# Design review: a minibinder against argininosuccinate lyase

The target is a protein from Hyphomicrobiales annotated as argininosuccinate lyase, and the sequence used here may be a single domain of it. The site combines an exposed strand, the loops around it and a stretch near the target's N-terminus.

Target sequence: MSQVRNFAVAISLASAVFSTQAIAENLKFDIENSSDYTISSFQANEGDGWSDNWLGGNEVGPGEAMTLEFVKDGPCDIEVRVGWRTTDGGQEMGEPWQINICDAHTVYFDGEQVTYD

Starting minibinder, 89 residues: PPPRPRLVRALEYDEGNLIEVYFYALEIPEVERLFAEFLREQDLDADDFDIEIVILLPGENAPNEEYKMVGGYVLYRVTLRRRRGHRRR

Predicted structure:
Amino acid sequence: MSQVRNFAVAISLASAVFSTQAIAENLKFDIENSSDYTISSFQANEGDGWSDNWLGGNEVGPGEAMTLEFVKDGPCDIEVRVGWRTTDGGQEMGEPWQINICDAHTVYFDGEQVTYD
Amino acid sequence: PPPRPRLVRALEYDEGNLIEVYFYALEIPEVERLFAEFLREQDLDADDFDIEIVILLPGENAPNEEYKMVGGYVLYRVTLRRRRGHRRR
């Protein structure tokens, strides 16, 4: 009852009035796990070190996906890595992979390599 | 004290054909629980919508303080896009 009346109505002018000036953009992409293992963490390195775990408290199981959105104000060529859940409940960090995140719609992790499209 | 999962805001567009709901939570099951409560309170049928959950990382498009990652808590946007041929009740 108490929350029903709290809808905030926002009129978003998604006007694509972009200037020629550089504007930070939100990049939205999927992480897809095509391996037989569980992804326990995902980190990015935009040149200043590894980020916090972008999955929060979530994991990505075999055949599952998760959608992330972040503000890109750095280079398109970044490093990414995932942690893999081990049978003892720990985590083994995978190797870093270079990707162009500005061109990525889905980043695929198959347990052997990282690809994106 | 540790953060708690909560609904941050809800925004409605296009006469209810597009709804954005923001949650701060540790993991998706908490978001799903809060979202189910939101649907019930707003008398919305999830089957009328295509629903997407996105983790929002710090940036310009949402409140900065609520974007902070504390103890694994992150901001989520759940987007509801009404399916063609479905009508608002």

At the start, the binder's third strand pairs with the target strand running from Met66 to Val71. Binder Leu26, Ile28 and Tyr76 meet the target loop at Gly57 and Asn58, while binder Ala10, Glu12, Ile19 and Phe38 gather around target Phe7. Salt bridges join binder Glu52 to target Lys28 and binder Arg77 to target Glu69.

All structures and binding effects here are computed rather than measured, and may be mistaken. Each mutant is built on and compared with the parent sequence, meaning the best design up to that point, and every replacement is in the binder.

## 1. p.Ile55Tyr

Following p.Ile55Tyr, the binder is predicted to bind the target far more weakly. Binder Ile55, in the third strand, makes backbone hydrogen bonds with target Thr67 and Glu69 and rests against target Leu55, Met66 and Leu68. The mutant yields no reliable bound structure, so its contacts are unknown. A large ring with a polar tip probably fits this hydrophobic patch poorly. Ile55 stays.

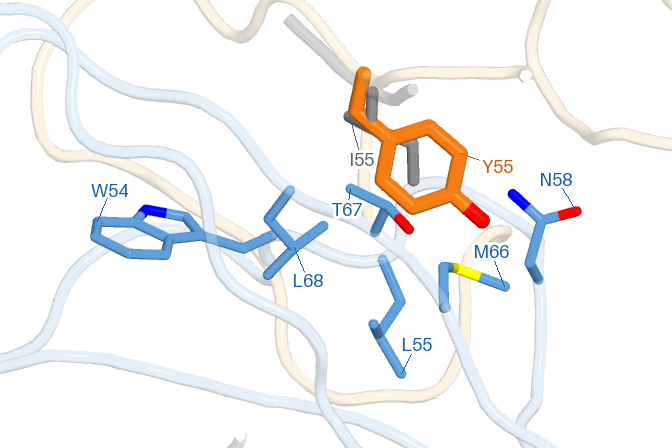
The p.Ile55Tyr mutant laid onto the parent's pose, with the old side chain in gray, the new one in orange and target residues, including Leu55, Met66 and Leu68, in blue. These views use one predicted model apiece and draw its polar contacts as dashes; the text goes by what most predictions agree on, which may be fewer bonds.

## 2. p.Pro29Ala

In summary, p.Pro29Ala is a predicted neutral change. Neither proline nor alanine keeps a steady contact with the target from this position in the first helix, which is consistent with the result. Elsewhere, binder Glu60 comes close to the similarly charged target Asp73. The replacement is not carried forward.

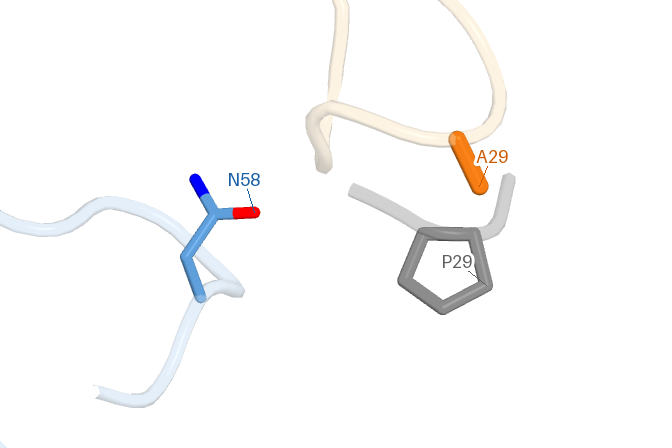
The p.Pro29Ala replacement, shown with target Asn58.

## 3. p.Gln42Glu

Grafting p.Gln42Glu onto the parent sequence leaves its modelled grip on the target about the same. Binder Gln42, in the first helix, only grazes target Phe7. With glutamate the binder shifts and the position has no lasting target contact, but there seems to be little to lose in this pose. Gln42 is retained.

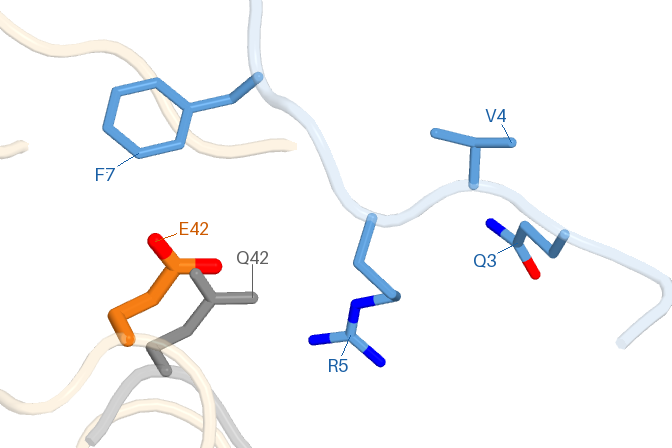
The p.Gln42Glu replacement, with target Gln3, Val4, Arg5 and Phe7.

## 4. p.Glu60Arg

Following p.Glu60Arg, the binder is predicted to bind far more strongly. Glu60 sits in a binder loop with no stable partner, whereas Arg60 lies against target Asp48 and hydrogen-bonds through its backbone to target Glu46. Swapping a negative charge for a positive one probably suits this acidic part of the target.

The pose also moves. Binder Leu56 now meets target Val71, and binder Leu57 meets target Phe29 and Leu68. Packing is lost between binder Ile28 and target Asn58, and between binder Val54 and target Leu68 and Glu69. This mutant becomes the parent sequence.

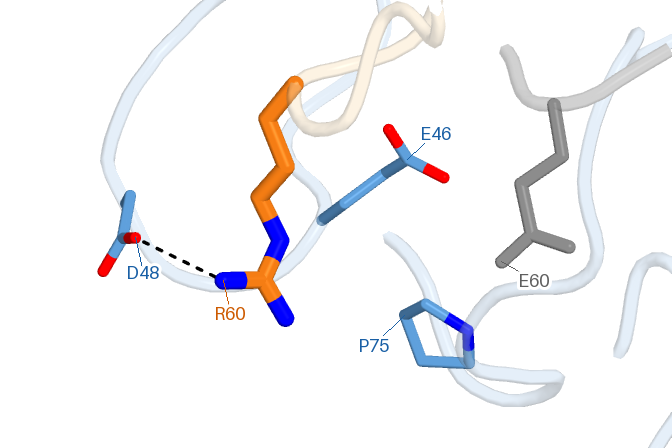
The p.Glu60Arg replacement with target Glu46, Asp48 and Pro75, the old binder laid onto the new pose.

## 5. p.Ile55Tyr with Arg60 present

On the new parent sequence, p.Ile55Tyr amounts to a large predicted setback. Binder Ile55 still pairs with target Thr67 and Glu69 and touches the same hydrophobic patch, and tyrosine again leaves the binder without a dependable placement. Arg60 apparently cannot compensate for disturbing this strand, and Ile55 is kept.

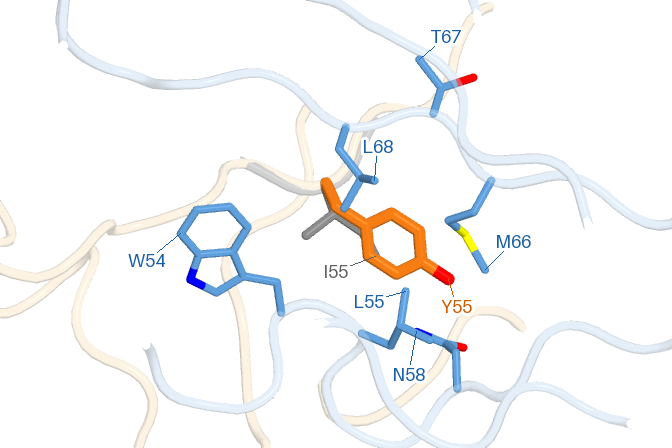
The p.Ile55Tyr mutant overlaid on the parent's pose, with target Trp54, Leu55, Met66 and Leu68.

## 6. p.Val54Thr

Introducing p.Val54Thr leaves the parent's predicted grip essentially unchanged. Binder Val54, in the third strand, touches only target Thr67. Threonine, similar in shape but bearing a hydroxyl, also reaches target Leu68 and Glu69. As the pose adjusts, binder Ile28 regains its packing with target Asn58, but binder Ile55 loses contact with target Leu55. These changes may offset one another. The parent sequence stays as it is.

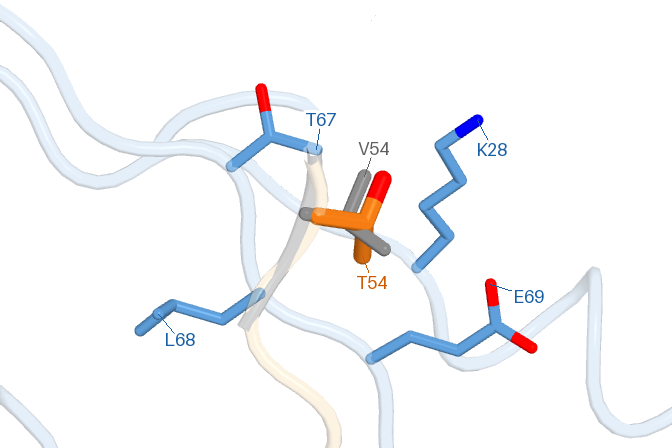
The p.Val54Thr replacement with target Lys28, Thr67, Leu68 and Glu69, the old binder laid onto the new pose.

## 7. p.Gly59Phe

Following p.Gly59Phe, the binder is expected to bind more weakly. Gly59, in a binder loop, brushes target Glu46 and Trp54, while phenylalanine settles against target Val71 in a shifted pose. Binder Leu56 loses its contact with that valine, and binder Leu57 loses both its backbone hydrogen bond to it and its packing with target Phe29. Binder Val54 picks up target Leu68 and Glu69, but the ring seems to disrupt the end of the strand pairing. Gly59 remains.

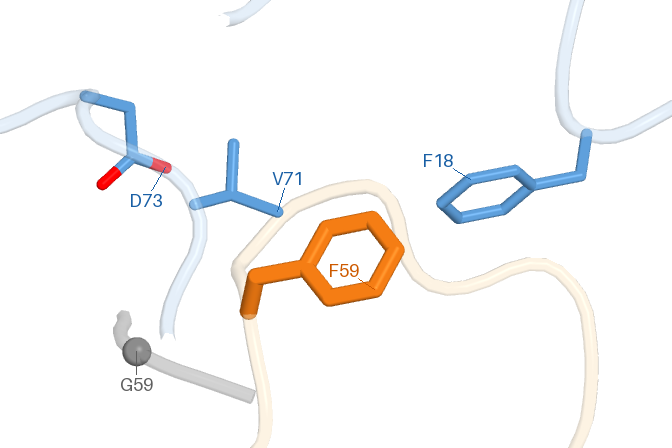
The p.Gly59Phe replacement with target Phe18, Val71 and Asp73, the old binder laid onto the new pose.

## 8. p.Val54Thr and p.Met69Gln

Taken together, p.Val54Thr and p.Met69Gln are a predicted improvement. Binder Thr54 again adds target Leu68 and Glu69 to its contact with Thr67. In a binder loop, Met69 lies against target Asp52, Asn53 and Trp54, and glutamine trades that packing for a hydrogen bond to the Asn53 backbone. The pose shifts, and binder Ile28 again rests against target Asn58.

Since p.Val54Thr alone is neutral on the same parent, the gain probably depends on Gln69, whose amide suits an exposed backbone. Glutamine is not tested alone, so the two may cooperate. Both enter the parent sequence.

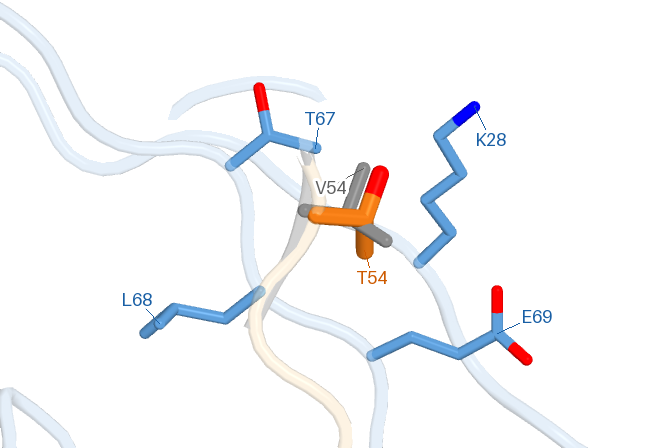
The p.Val54Thr replacement in the double mutant, with target Lys28, Thr67, Leu68 and Glu69 and the old binder laid onto the new pose.

## 9. p.Tyr76Phe

Grafting p.Tyr76Phe onto the parent sequence loosens its computed grip. Binder Tyr76, in the fourth strand, hydrogen-bonds to target Asn58. Phenylalanine keeps the ring but lacks the hydroxyl, and makes only marginal contact with that asparagine. The missing hydrogen bond is the likely cost, and Tyr76 stays.

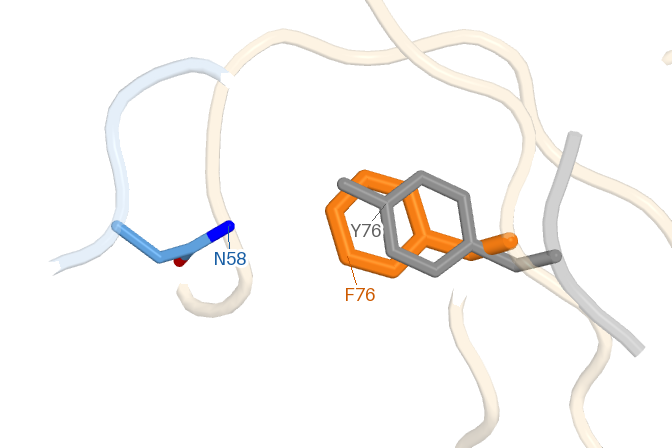
The p.Tyr76Phe replacement, with target Asn58.

## 10. p.Glu27Ser

With p.Glu27Ser, the binder is predicted to bind more weakly. At this binder loop position, glutamate and serine both merely skim target Gly57 and Asn58. The pose moves, but the contacts do not explain the loss. Serine is not adopted.

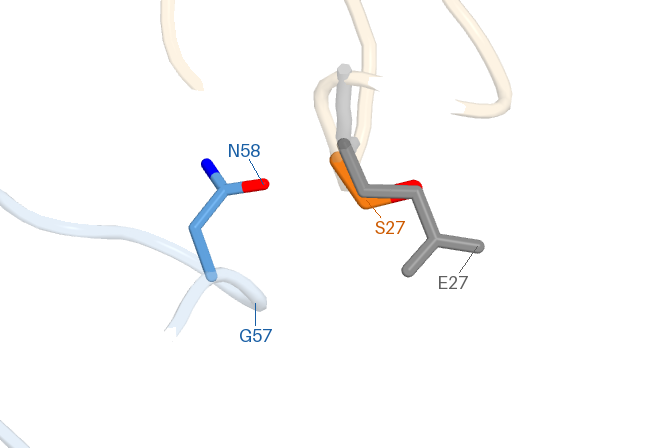
The p.Glu27Ser replacement, with target Gly57 and Asn58.

## 11. p.Gln69Asn

The computed result for p.Gln69Asn is a setback. Binder Asn69 preserves glutamine's hydrogen bond to the backbone of target Asn53 and adds packing against target Asp52, so the contacts alone do not account for it. One possibility is that an amide shorter by one methylene keeps the bond only by drawing the binder into a less favorable position, and the pose does shift. Gln69 is retained.

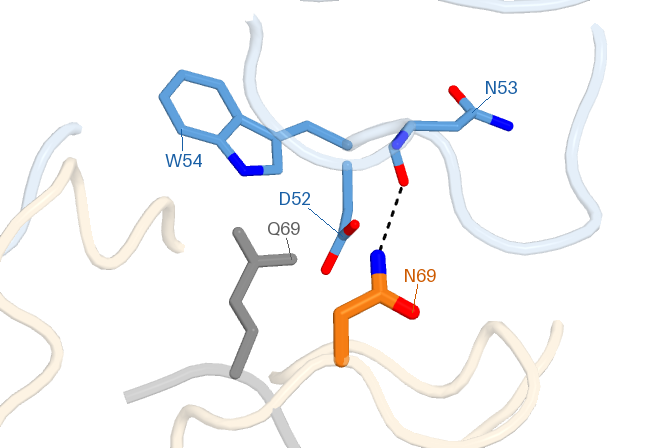
The p.Gln69Asn replacement, with target Asp52, Asn53 and Trp54.

## 12. p.Glu27Asn

Adding p.Glu27Asn to the parent sequence improves its modelled grip. Where binder Glu27 hardly reaches target Gly57 and Asn58, asparagine sits against Gly57 in an adjusted pose. Removing the charge cannot be the whole reason, because serine also removes it and fares worse. The size and shape of asparagine more likely suit the backbone that the target glycine leaves exposed. Asn27 is carried forward.

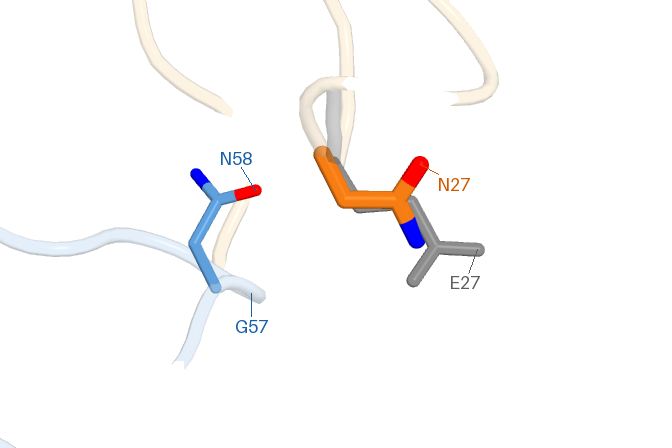
The p.Glu27Asn replacement with target Gly57 and Asn58, the old binder laid onto the new pose.

## 13. p.Gln69Asn with Asn27 present

Following p.Gln69Asn on this parent sequence, predicted binding is far weaker. As before, binder Asn69 holds the hydrogen bond to the target Asn53 backbone, adds contact with target Asp52 and comes with a change of pose. This time a salt bridge that the parent makes between binder Arg60 and target Asp73 is also lost, which may explain the larger penalty. Gln69 stays.

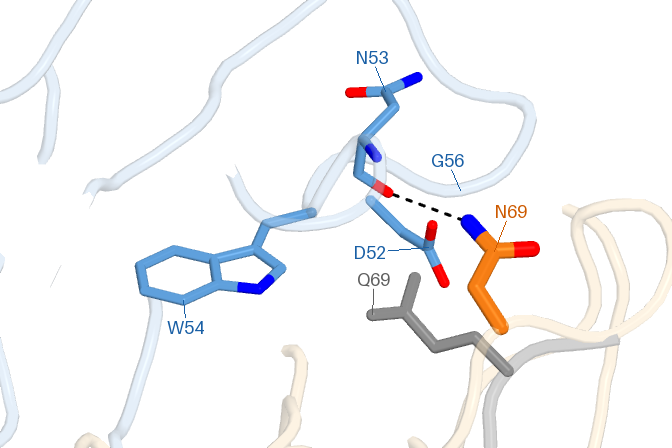
The p.Gln69Asn replacement, with target Asp52, Asn53, Trp54 and Gly56.

## 14. p.Gln42Tyr

In summary, p.Gln42Tyr is a large predicted setback. In the current parent, binder Gln42 rests against target Phe7, whereas tyrosine only grazes target Asn6 and Phe7. Farther away, target Asp73 loses its salt bridge with binder Arg60 and its hydrogen bond with binder Asn61. New packing of binder Leu56 with target Val71, and of binder Leu57 with target Phe29 and Glu69, does not appear to make up for this. The ring may be too bulky for the space beside target Phe7, and Gln42 is kept.

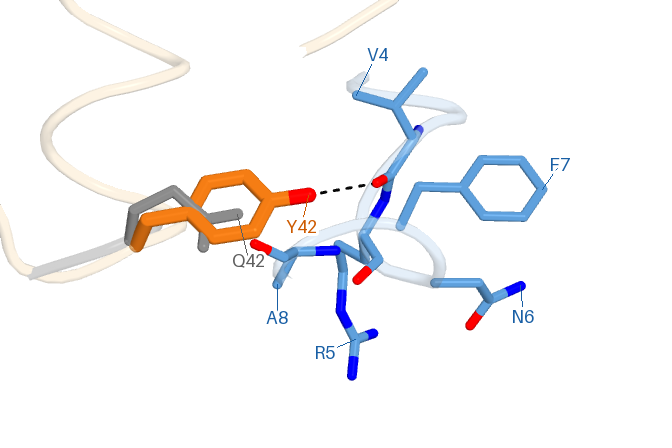
The p.Gln42Tyr replacement with target Val4 through Ala8, the old binder laid onto the new pose.

## 15. p.Ala10Glu and p.Tyr67Phe

Grafting p.Ala10Glu and p.Tyr67Phe onto the parent sequence greatly loosens its predicted grip. Binder Ala10, in the first strand, lies against target Phe7, while glutamate finds no steady partner. At binder loop position 67, either ring touches target Val71. The pose shifts, binder Arg60 and Asn61 lose their salt bridge and hydrogen bond to target Asp73, and binder Leu56 and Leu57 gain the same contacts as in the preceding mutant.

A charge placed beside target Phe7 is a plausible cause, but neither replacement is tested alone, so the loss cannot be assigned to one. Neither is adopted.

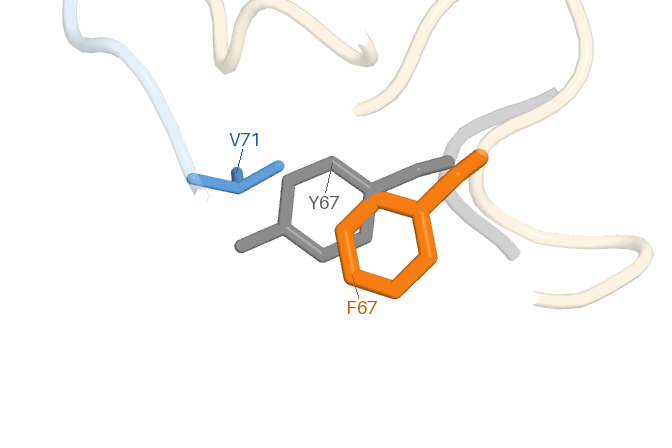
The p.Tyr67Phe replacement, with target Val71.

## 16. p.Ile55Asn

Following p.Ile55Asn, the binder is expected to bind far more weakly. Binder Ile55 contacts target Leu55 and Met66 and pairs with the backbone of target Thr67 and Glu69, but no trustworthy complex emerges with asparagine. Since both a small polar residue and a large aromatic one fare badly here, the position probably needs isoleucine's hydrophobicity and its compact, strand-favoring shape. Ile55 remains.

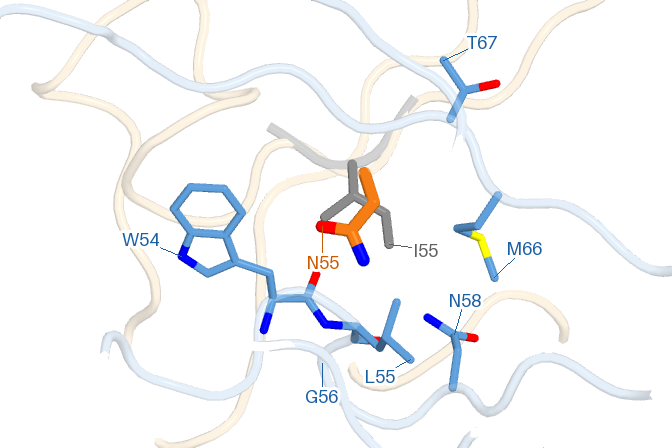
The p.Ile55Asn mutant laid onto the parent's pose, with target Trp54, Leu55, Met66 and Thr67.

## The best design and what the predictions favor

The best design carries p.Glu27Asn, p.Val54Thr, p.Glu60Arg and p.Met69Gln. It is predicted to bind far better than the starting design, and its interface is modelled with confidence.

Final sequence: PPPRPRLVRALEYDEGNLIEVYFYALNIPEVERLFAEFLREQDLDADDFDIEITILLPGRNAPNEEYKQVGGYVLYRVTLRRRRGHRRR

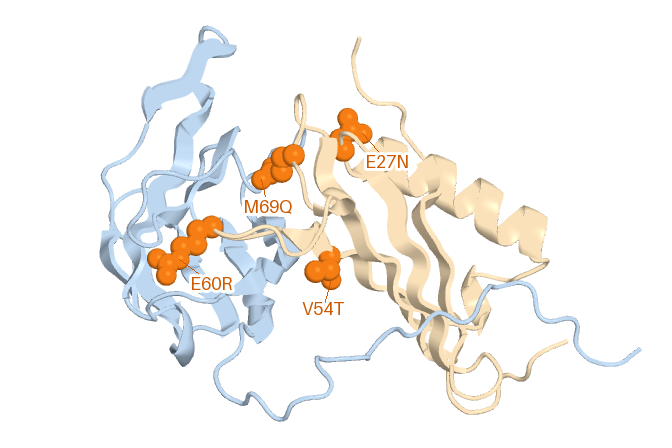
The whole final complex, with the target in pale blue, the binder in pale orange and the side chains that differ from the start as orange spheres.

The predictions favor a binder strand paired with the backbone of target Thr67, Glu69 and Val71, with aliphatic side chains facing the hydrophobic surface alongside. Binder Ile55 covers target Leu55 and Met66, and binder Leu57, which is never varied, covers target Trp54, Leu68 and Phe70. Binder position 54 accepts valine or threonine.

Around that core, they favor polar side chains of specific reach. Arginine at binder position 60, facing target Glu46, Asp48 and Asp73, gives the largest predicted gain. Binder Gln69 suits the backbone of target Asn53, binder Asn27 suits target Gly57, and the hydroxyl of binder Tyr76 suits target Asn58. Binder Ala10 and Gln42 are worth keeping beside target Phe7.

In the binder, the predictions argue against tyrosine or asparagine at 55, phenylalanine at 59 or 76, tyrosine at 42, serine at 27, asparagine at 69, and Glu10 combined with Phe67. Extra packing appears to be a poor trade when it costs the strand pairing or the polar links to target Asp73.